# A nanobody at the strands of a GerMN domain-containing protein

An aspartate lay on a strand of the target, a GerMN domain-containing protein, with glutamates on other strands adding to an acidic patch. Against this surface sat a nanobody (VHH) of 119 residues. Every structure and every effect on binding described here was computed, not measured.

Target sequence: MPPPHLPTTQSAVLAIEAVAARHGRTVRAQHDIGRDQTFAGLVGPDGPGGSGGSLGELDAIPHEALLEFDGRPAVTVRLFTHDEVAVTVEGIAFDVDRDRVPGFLNAVWSDLVHVKARTFPPSTTLIVTVPGEPSHREDIGVHSLTPWLSGRIR

Starting nanobody: QVQLVESGGGLVQAGGSLRLSCAASGSISNIYRQGWYRQAPGKQRELVATISSDGDIDYADSVKGRFTISRDNAKNTVYLQMNSLKPEDTAVYYCRHRYKTEDFYRSYWGQGTQVTVSS

Predicted complex (target, then binder):
């Protein structure tokens, strides 16, 4: 199934909150998306031709959102104006294309994760398996191995 | 198998300039994005600048117009030119190389280089 198109921070926040709700997660959100909604029915914040807006109203359009979710694993999501979203899972940072974040979070909250540990050379890697997409792999620092991560070593 | 080494950090007065370099040792195939991140004390690591394999460049809003990312593929090196530095730019700067295959996304990180901007 192709990922949804999420062209704005607002659309991404709504989709992410929907996934969180399906998994019973409560979100704490910090953003000023309401200013984006003021412009939503007419012309995008950049206007026709893209990069022309530099007025005070455009300065009020949010450039980021921060979403923090309850429960385990500890998940945070930072949205910026660019297409990649910073997602942390138990403090381990992933960069995920905005359109793919809902699928990524669905995988995390469905426990489609594991930690791969190697002995020669020693390393540990958090792997998030998203069905139908390449998996996401990020190294776990020595001081970053939490009890939740330790319980998923395979 | 791949090591990223940052250099060019240091102490500089506000309004000054620094050029960070990130050299890769070893061979990295399937790189699709390279970039710079920073982490100030007590803050989360944040994106500063990225450059894709196709040359698409993105900057954090806080550095647009002051910082420039560039790449020298012959030297396997990525640069960050930092101009008009401000005290709030003080942080450890990390380079990151991201690569993907049909099966996974993965990244390599450098050890970081300290940038300190005095008022």
């Amino acid at each position: 199934m192709p990922p949804p198109h999420l062209p704005t921070t607002q659309s991404a926040v709504l989709a992410i909150e929907a996934v969180a709700a399906r998994h019973g997660r409560t979100v704490r959100a910090q953003h000023d998306i309401g200013r984006d909604q003021t412009f939503a029915g007419l012309v995008g914040p950049d206007g026709p031709g893209g990069s022309g807006g530099s007025l005070g109203e455009l300065d009020a359009i949010p450039h980021e959102a921060l979403l923090e979710f309850d429960g385990r694993p500890a998940v945070t999501v930072r949205l910026f104006t660019h297409d990649e979203v910073a997602v942390t899972v138990e403090g381990i940072a992933f960069d995920v294309d905005r359109d793919r974040v809902p699928g990524f979070l669905n995988a995390v909250w469905s426990d489609l994760v594991h930690v791969k540990a190697r002995t020669f050379p020693p390393s540990t890697t958090l792997i998030v398996t998203v069905p139908g997409e390449p998996s996401h792999r990020e190294d776990i620092g020595v001081h970053s191995l939490t009890p939740w991560l330790s319980g998923r070593i395979r | 198998q791949v090591q990223l080494v940052e250099s060019g950090g240091g102490l500089v007065q506000a309004g000054g300039s620094l050029r960070l370099s990130c050299a890769a040792s070893g061979s990295i195939s399937n790189i699709y994005r390279q970039g710079w991140y920073r982490q100030a004390p007590g803050k989360q690591r944040e994106l500063v600048a990225t450059i894709s394999s196709d040359g698409d460049i993105d900057y954090a809003d806080s550095v647009k117009g002051r910082f420039t990312i560039s790449r020298d593929n012959a030297k396997n090196t990525v640069y960050l030119q930092m101009n008009s530095l401000k005290p709030e730019d003080t942080a450890v700067y990390y380079c990151r190389h991201r690569y993907k295959t049909e099966d996974f996304y993965r990244s390599y990180w450098g050890q970081g280089t300290q940038v300190t901007v005095s008022s």

Numbering runs sequentially along each chain, without an antibody scheme. The aspartate was target Asp95, which, like target Glu138, formed a salt bridge with binder Arg96. Binder Arg33 and Arg98 paired with target Glu84, while the nanobody's CDR3 loop hydrogen-bonded, backbone to backbone, with target Ser135 and Arg137. Each round made changes to the running best, initially this starting nanobody.

## Round 1: p.Arg33Glu and p.Tyr105Phe

Put simply, p.Arg33Glu with p.Tyr105Phe was predicted to make the binder stick far less tightly. In CDR1, Arg33 had paired with target Glu84; in CDR3, Tyr105 had rested against target Pro134 and His136. The variant could not be placed reliably. Repulsion from the reversed charge was a plausible cause, although the lost hydroxyl may also have mattered.

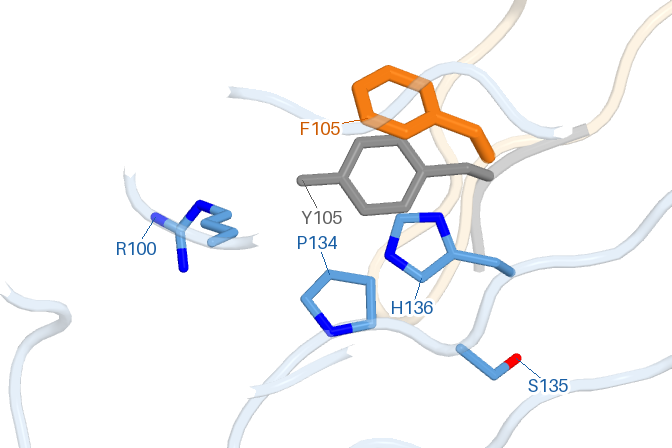
The p.Tyr105Phe change, overlaid on the earlier pose, with the old side chain gray, the new one orange, and target Arg100, Pro134, Ser135 and His136 blue. Each close-up shows one of several predicted models, with close polar atoms joined by dashes; a bond that most other predictions lack is treated as absent in the text.

## Round 2: p.Arg96Asn and p.Glu102Asp

Once p.Arg96Asn and p.Glu102Asp were engineered into CDR3, the target was expected to find the binder a much looser partner. Binder Arg96 had bridged target Asp95 and Glu138, whereas Glu102 had only grazed target Pro134. No dependable pose emerged, but a short, neutral asparagine probably could not span those carboxylates.

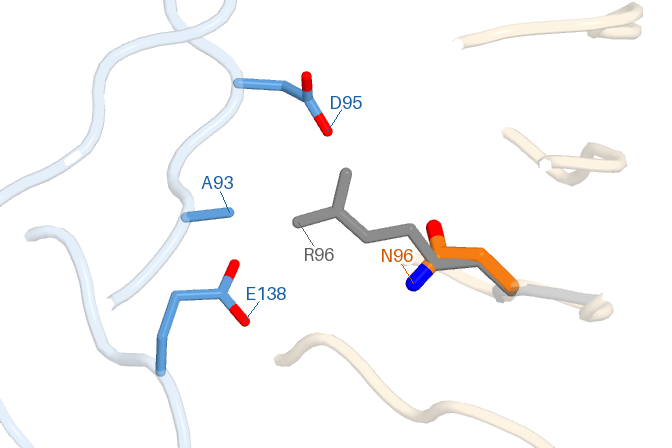
The p.Arg96Asn change, overlaid on the earlier pose, with target Ala93, Asp95 and Glu138.

## Round 3: p.Tyr105Lys and p.Arg106Gly

Computed binding after p.Tyr105Lys and p.Arg106Gly was far weaker, and the binder's position became uncertain. Its Arg106 had lain against target Arg137, hydrogen-bonded to Thr125 and paired with Asp139. Removing that side chain together with the neighbouring tyrosine ring may have left CDR3 too flexible and poorly packed to hold its backbone pairing.

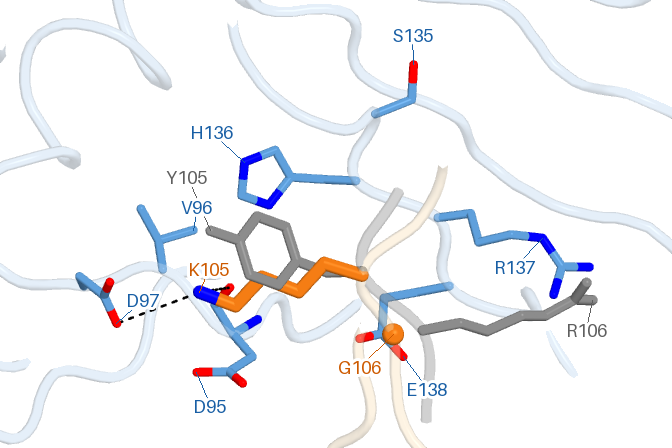
The p.Tyr105Lys and p.Arg106Gly changes beside target Asp95 to Asp97 and Ser135 to Glu138.

## Round 4: p.Phe104Leu and p.Arg106Tyr

The pair p.Phe104Leu and p.Arg106Tyr registered as a predicted improvement on the running best. Binder Phe104 had touched target Arg137; in a shifted pose, Leu104 reached target Ser135 as well. Binder Tyr106 stayed against Arg137 but gave up the bonds to target Thr125 and Asp139. An aromatic ring may have suited that arginine better than another positive charge, though the leucine could share the credit. Both changes were carried forward.

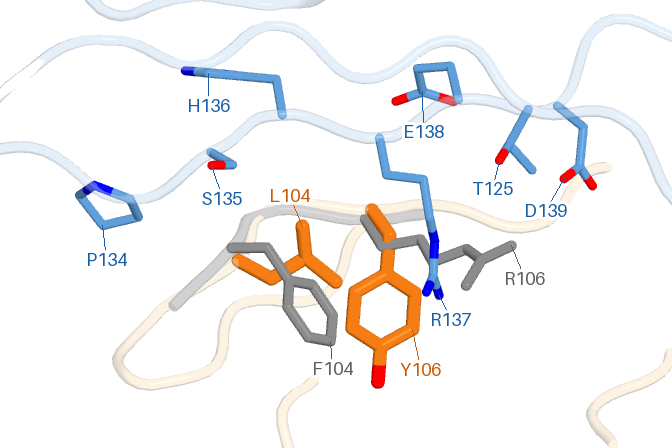
The p.Phe104Leu and p.Arg106Tyr changes with target Thr125 and Pro134 to Asp139.

## Round 5: p.Ile57Leu and p.Arg98Thr

The p.Ile57Leu and p.Arg98Thr changes seemed to help modelled binding greatly. In CDR2, Leu57 brushed target His82, where isoleucine had made no lasting contact. In CDR3, Thr98 exchanged the arginine's salt bridge with target Glu84 for a hydrogen bond to Asp95, against which it still packed.

The pose shifted. Binder Tyr37 lost its hydrogen bond to target Asp95, but binder Tyr32 settled against target Glu84 and Asp95 and bonded to the backbone of Asp97. The smaller threonine perhaps made room for this arrangement. Both changes joined the running best.

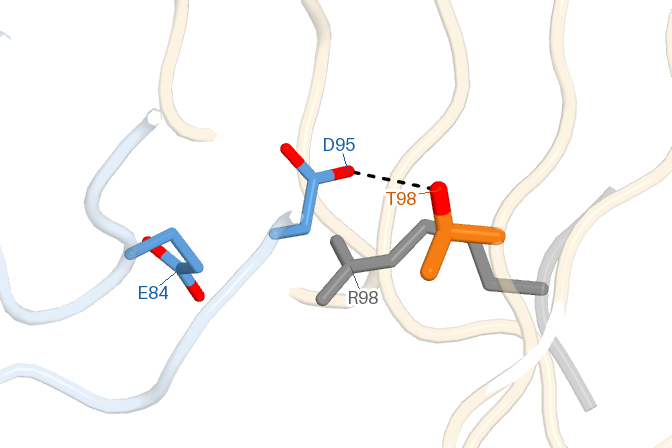
The p.Arg98Thr change beside target Glu84 and Asp95.

## Round 6: p.Ser52Thr and p.Asp58Thr

With p.Ser52Thr and p.Asp58Thr, predicted binding weakened. In CDR2, Thr52 only skimmed target Glu84, against which serine had packed. Binder Thr58 touched target Phe80 and Glu84 but lacked the aspartate's hydrogen bond to His82. Binder Arg33 gained a salt bridge to target Glu84, while binder Tyr32, Asp56 and Asp61 lost contacts with target Glu84, His82 and Arg78, respectively. The branched side chains may have unseated CDR2, and neither was kept.

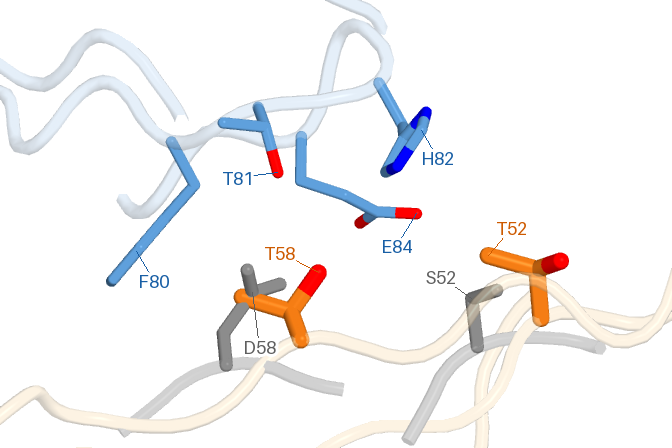
The p.Asp58Thr and p.Ser52Thr changes with target Phe80, Thr81, His82 and Glu84.

## Round 7: p.Tyr32Phe and p.Tyr105Arg

In short, p.Tyr32Phe with p.Tyr105Arg made the modelled binder hold far less tightly. Both tyrosines had hydrogen-bonded to target Asp97, and Tyr105 had also packed against target Pro134 and His136. No trustworthy complex resulted. An arginine near target Arg100 might have been repelled, but this round could not separate the changes.

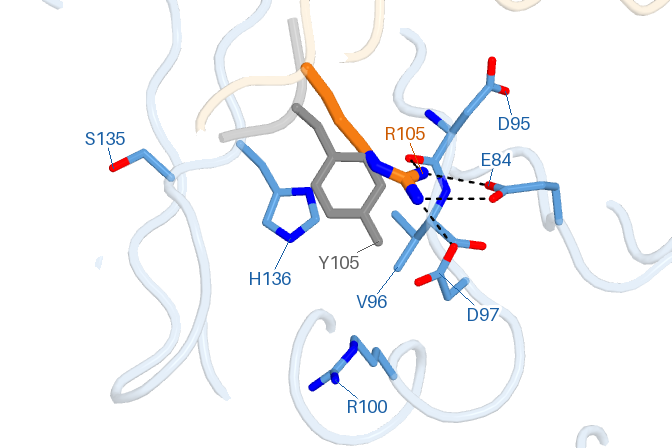
The p.Tyr105Arg change with target residues including Asp97, Arg100, Ser135 and His136.

## Round 8: p.Tyr32His and p.Leu104Gly

Built with p.Tyr32His and p.Leu104Gly, the nanobody was predicted to be a far looser partner, with no settled placement. Its Tyr32 had covered target Glu84, Asp95 and Asp97, and its Leu104 had lain against target Ser135 and Arg137. A smaller, more polar ring and a missing side chain probably thinned the packing in both regions.

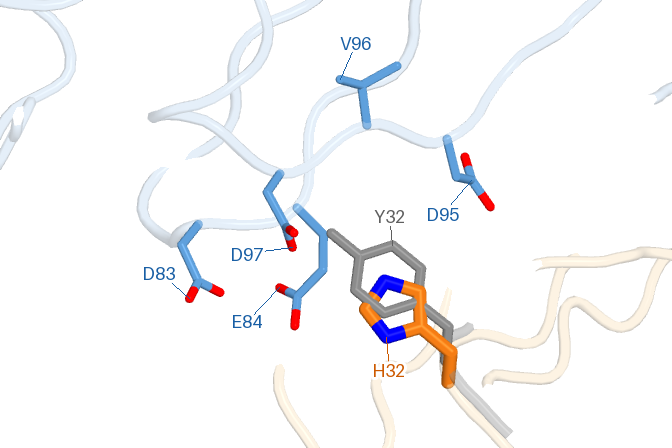
The p.Tyr32His change, overlaid on the earlier pose, with target Asp83, Glu84 and Asp95 to Asp97.

## Round 9: p.Asp58Ser and p.Glu102Val

Binding after p.Asp58Ser and p.Glu102Val was computed to be much weaker. Binder Ser58 touched target Glu84 instead of Phe80 and His82, while Val102 remained at the fringe of target Pro134. Binder Arg33 gained salt bridges to target Glu84 and Asp97, but binder Tyr32 and Ser52 came off Glu84, and Tyr32 lost its bond to the Asp97 backbone. This suggested that Asp58 had helped to position the neighbouring loop too.

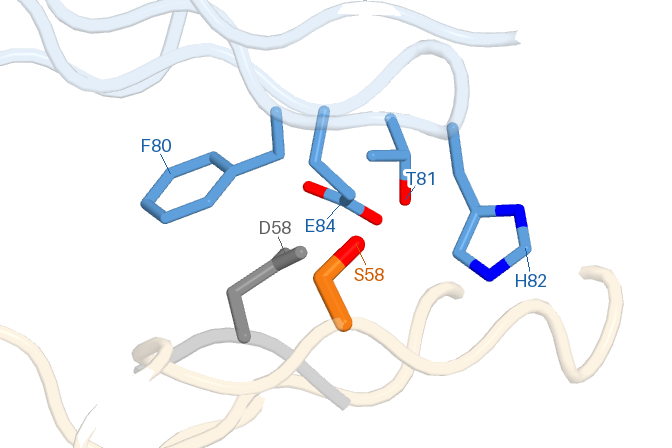
The p.Asp58Ser change beside target Phe80, Thr81, His82 and Glu84.

## Round 10: p.Leu57Tyr and p.Thr98Glu

The pair p.Leu57Tyr and p.Thr98Glu went down as a large predicted regression from the running best. Binder Leu57 had scarcely reached target His82, whereas Thr98 had hydrogen-bonded to target Asp95. The variant's pose was unresolved, but placing a carboxylate beside that aspartate was the likelier problem.

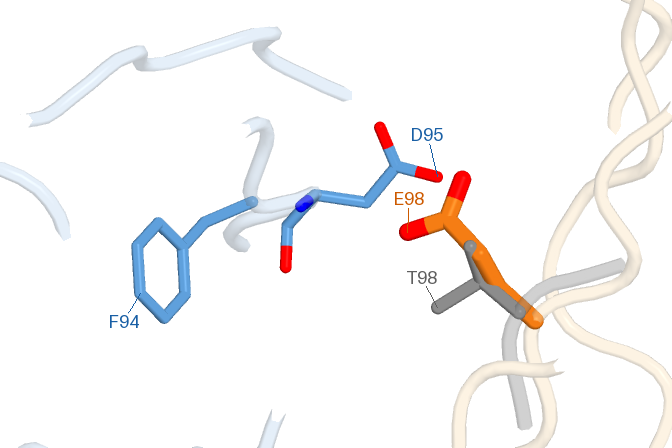
The p.Thr98Glu change, overlaid on the earlier pose, with target Phe94 and Asp95.

## Round 11: p.Ser52Ala and p.Ser107Thr

The p.Ser52Ala and p.Ser107Thr changes appeared to hurt computed binding severely. Binder Ser52 had rested against target Glu84, and binder Ser107 had hydrogen-bonded to target Glu138. One change removed a hydroxyl and the other added a methyl group. Without a credible new pose, the contacts did not explain so large an effect.

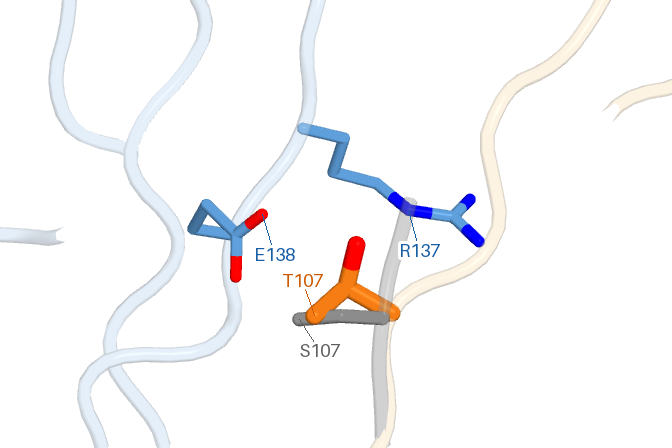
The p.Ser107Thr change, overlaid on the earlier pose, with target Arg137 and Glu138.

## Round 12: p.Arg96His and p.Tyr105Trp

With p.Arg96His and p.Tyr105Trp, expected binding weakened sharply, and no clear docking arrangement remained. Binder Arg96 had bonded to the backbone of target Ala93 besides bridging Asp95 and Glu138, a role that the shorter, mostly neutral histidine was unlikely to fill. The bulkier tryptophan may also have disturbed the tyrosine's site between target Asp97, Pro134 and His136.

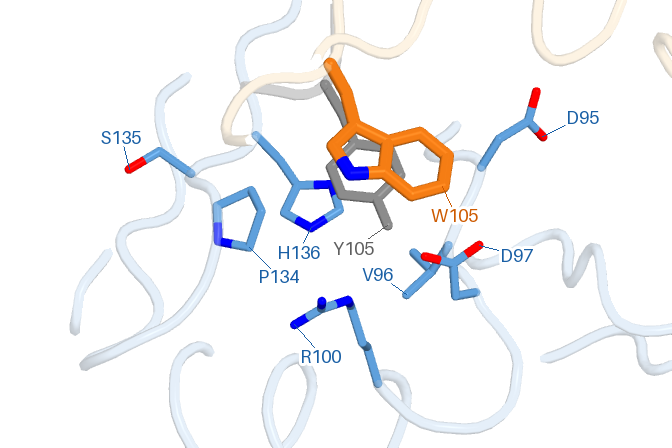
The p.Tyr105Trp change, overlaid on the earlier pose, with target residues including Asp97, Arg100, Pro134 and His136.

## Round 13: p.Leu57Pro and p.Tyr105Gln

Simply stated, p.Leu57Pro with p.Tyr105Gln was predicted to loosen the binder's grip greatly. The backbone of binder Pro57 hydrogen-bonded to target His82. Binder Gln105 kept the backbone pairing and bonded to the backbone of target Asp95, but lost the tyrosine's contacts with Asp97, Pro134 and His136. Binder Tyr32 and Ser52 also lost packing against target Glu84. The new polar contacts apparently did not repay these losses.

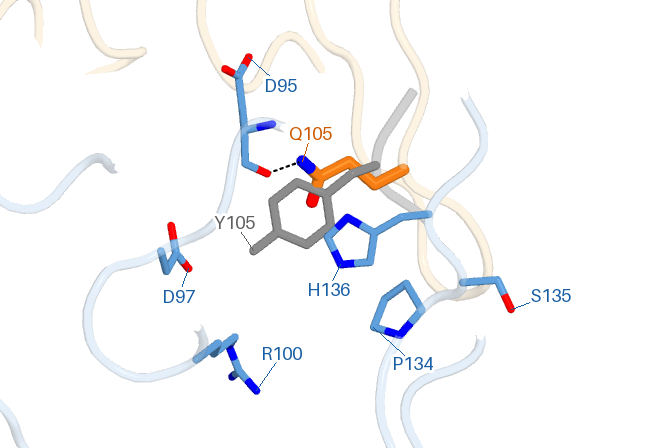
The p.Tyr105Gln change with target Asp95, Asp97, Arg100 and Pro134 to His136.

## Round 14: p.Arg33His and p.Tyr106Gln

Given p.Arg33His and p.Tyr106Gln, the binder was expected to make a much looser partner for the target. Its Arg33 had lain across target Glu84 and Asp95, forming a salt bridge with the latter, and its Tyr106 had leaned on target Arg137. The new complex was too uncertain to interpret; the loss of either the charge or the tyrosine ring could have contributed.

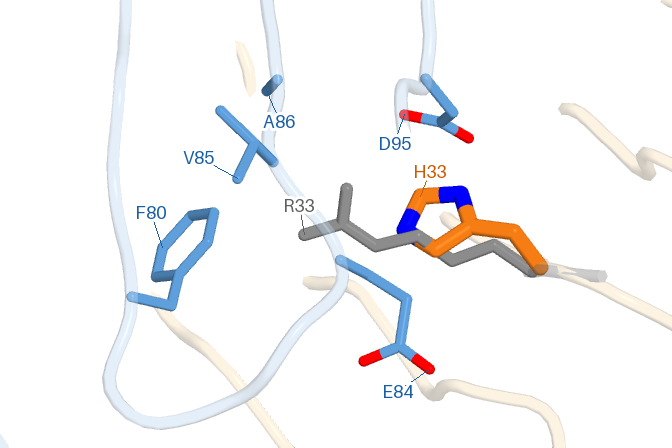
The p.Arg33His change, overlaid on the earlier pose, with target Phe80, Glu84 to Ala86 and Asp95.

## Round 15: p.Ser52Arg and p.Asp58Gly

Modelled binding after p.Ser52Arg and p.Asp58Gly was weaker. Despite its complementary charge, binder Arg52 hardly met target Glu84, and Gly58 surrendered the packing against target Phe80 and the hydrogen bond to His82. Binder Arg33 and Thr50 gained polar contacts with Glu84, but binder Tyr32 withdrew from target Glu84 and Asp95. Once more, altering CDR2 seemed to have unsettled CDR1.

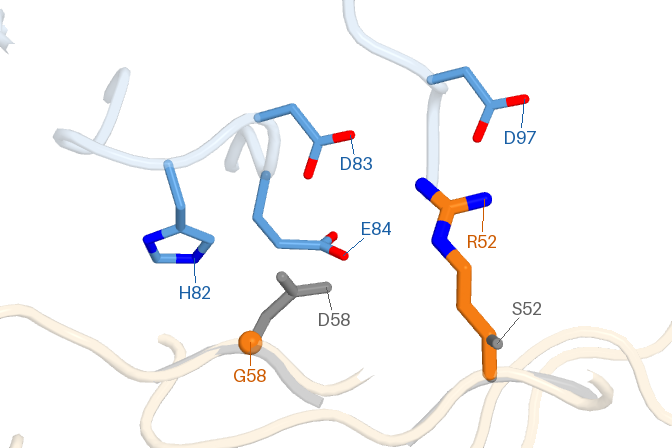
The p.Asp58Gly and p.Ser52Arg changes, with the old binder overlaid on the new pose, beside target His82, Asp83, Glu84 and Asp97.

## Round 16: p.Leu104Tyr and p.Tyr105Phe

For p.Leu104Tyr with p.Tyr105Phe, the prediction was a steep regression from the running best. Binder Tyr104 preserved the leucine's contacts with target Ser135 and Arg137. Binder Phe105 still met target Pro134 and His136 but lost the hydrogen bond to Asp97 and the backbone pairing with Arg137. Salt bridges from binder Asp61 to target Arg78 and binder Lys100 to target Asp97 also disappeared. The hydroxyl may have steadied the loop, although added bulk next door could not be excluded as a cause.

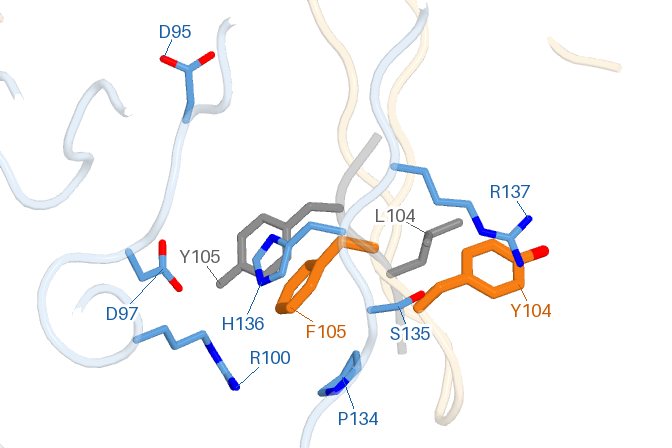
The p.Tyr105Phe and p.Leu104Tyr changes with target Asp95, Asp97, Arg100 and Pro134 to Arg137.

## Round 17: p.Tyr32Phe and p.Glu102Arg

The p.Tyr32Phe and p.Glu102Arg changes seemed to help predicted binding. Binder Phe32 gave up hydrogen bonding to target Asp97 but kept the ring's packing and extended it to Val96. Binder Arg102, like the glutamate, only brushed target Pro134, though its charge may have suited the acidic site. Binder Tyr105 gained packing against target Arg100, and binder Lys100 no longer sat close to that like charge. Both changes were kept, and the result pointed to p.Tyr105Arg as the likelier liability in round 7.

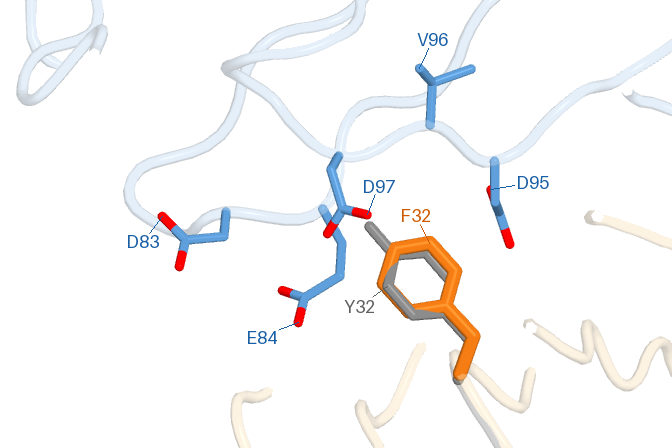
The p.Tyr32Phe change beside target Asp83, Glu84 and Asp95 to Asp97.

## The final design and the target's preferences

The best design overall carried p.Tyr32Phe, p.Ile57Leu, p.Arg98Thr, p.Glu102Arg, p.Phe104Leu and p.Arg106Tyr. It was predicted to bind far better than the starting nanobody, through a confidently modelled interface.

Final nanobody: QVQLVESGGGLVQAGGSLRLSCAASGSISNIFRQGWYRQAPGKQRELVATISSDGDLDYADSVKGRFTISRDNAKNTVYLQMNSLKPEDTAVYYCRHTYKTRDLYYSYWGQGTQVTVSS

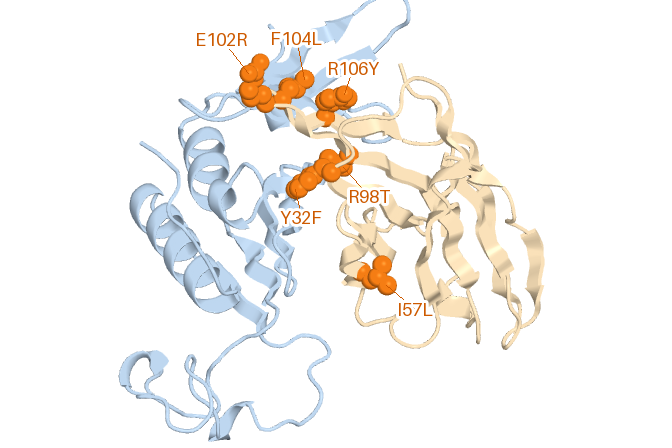
The final complex, with the target pale blue, the binder pale orange and the side chains that differ from the start as orange spheres.

Around target Asp95, the predictions favored arginines at binder positions 33 and 96, a small, neutral hydrogen-bonding threonine at 98, and a phenyl ring at 32, whose hydroxyl was dispensable. Along target Pro134 to Glu138, they favored a paired CDR3 backbone bearing Leu104, Tyr105, Tyr106 and Ser107. Tyr105 combined ring packing with a hydrogen bond to target Asp97, and every variant that replaced it fared far worse, though each carried a second change. In CDR2, they favored a compact Ser52 against target Glu84 and Asp58 against target Phe80 and His82.

The predictions disfavored variants with acids at binder positions 33 or 98, shorter substitutes for Arg33 or Arg96, or glycine in the paired stretch of CDR3. They also disfavored gaining salt bridges to target Glu84 at the expense of the aromatic packing from binder position 32.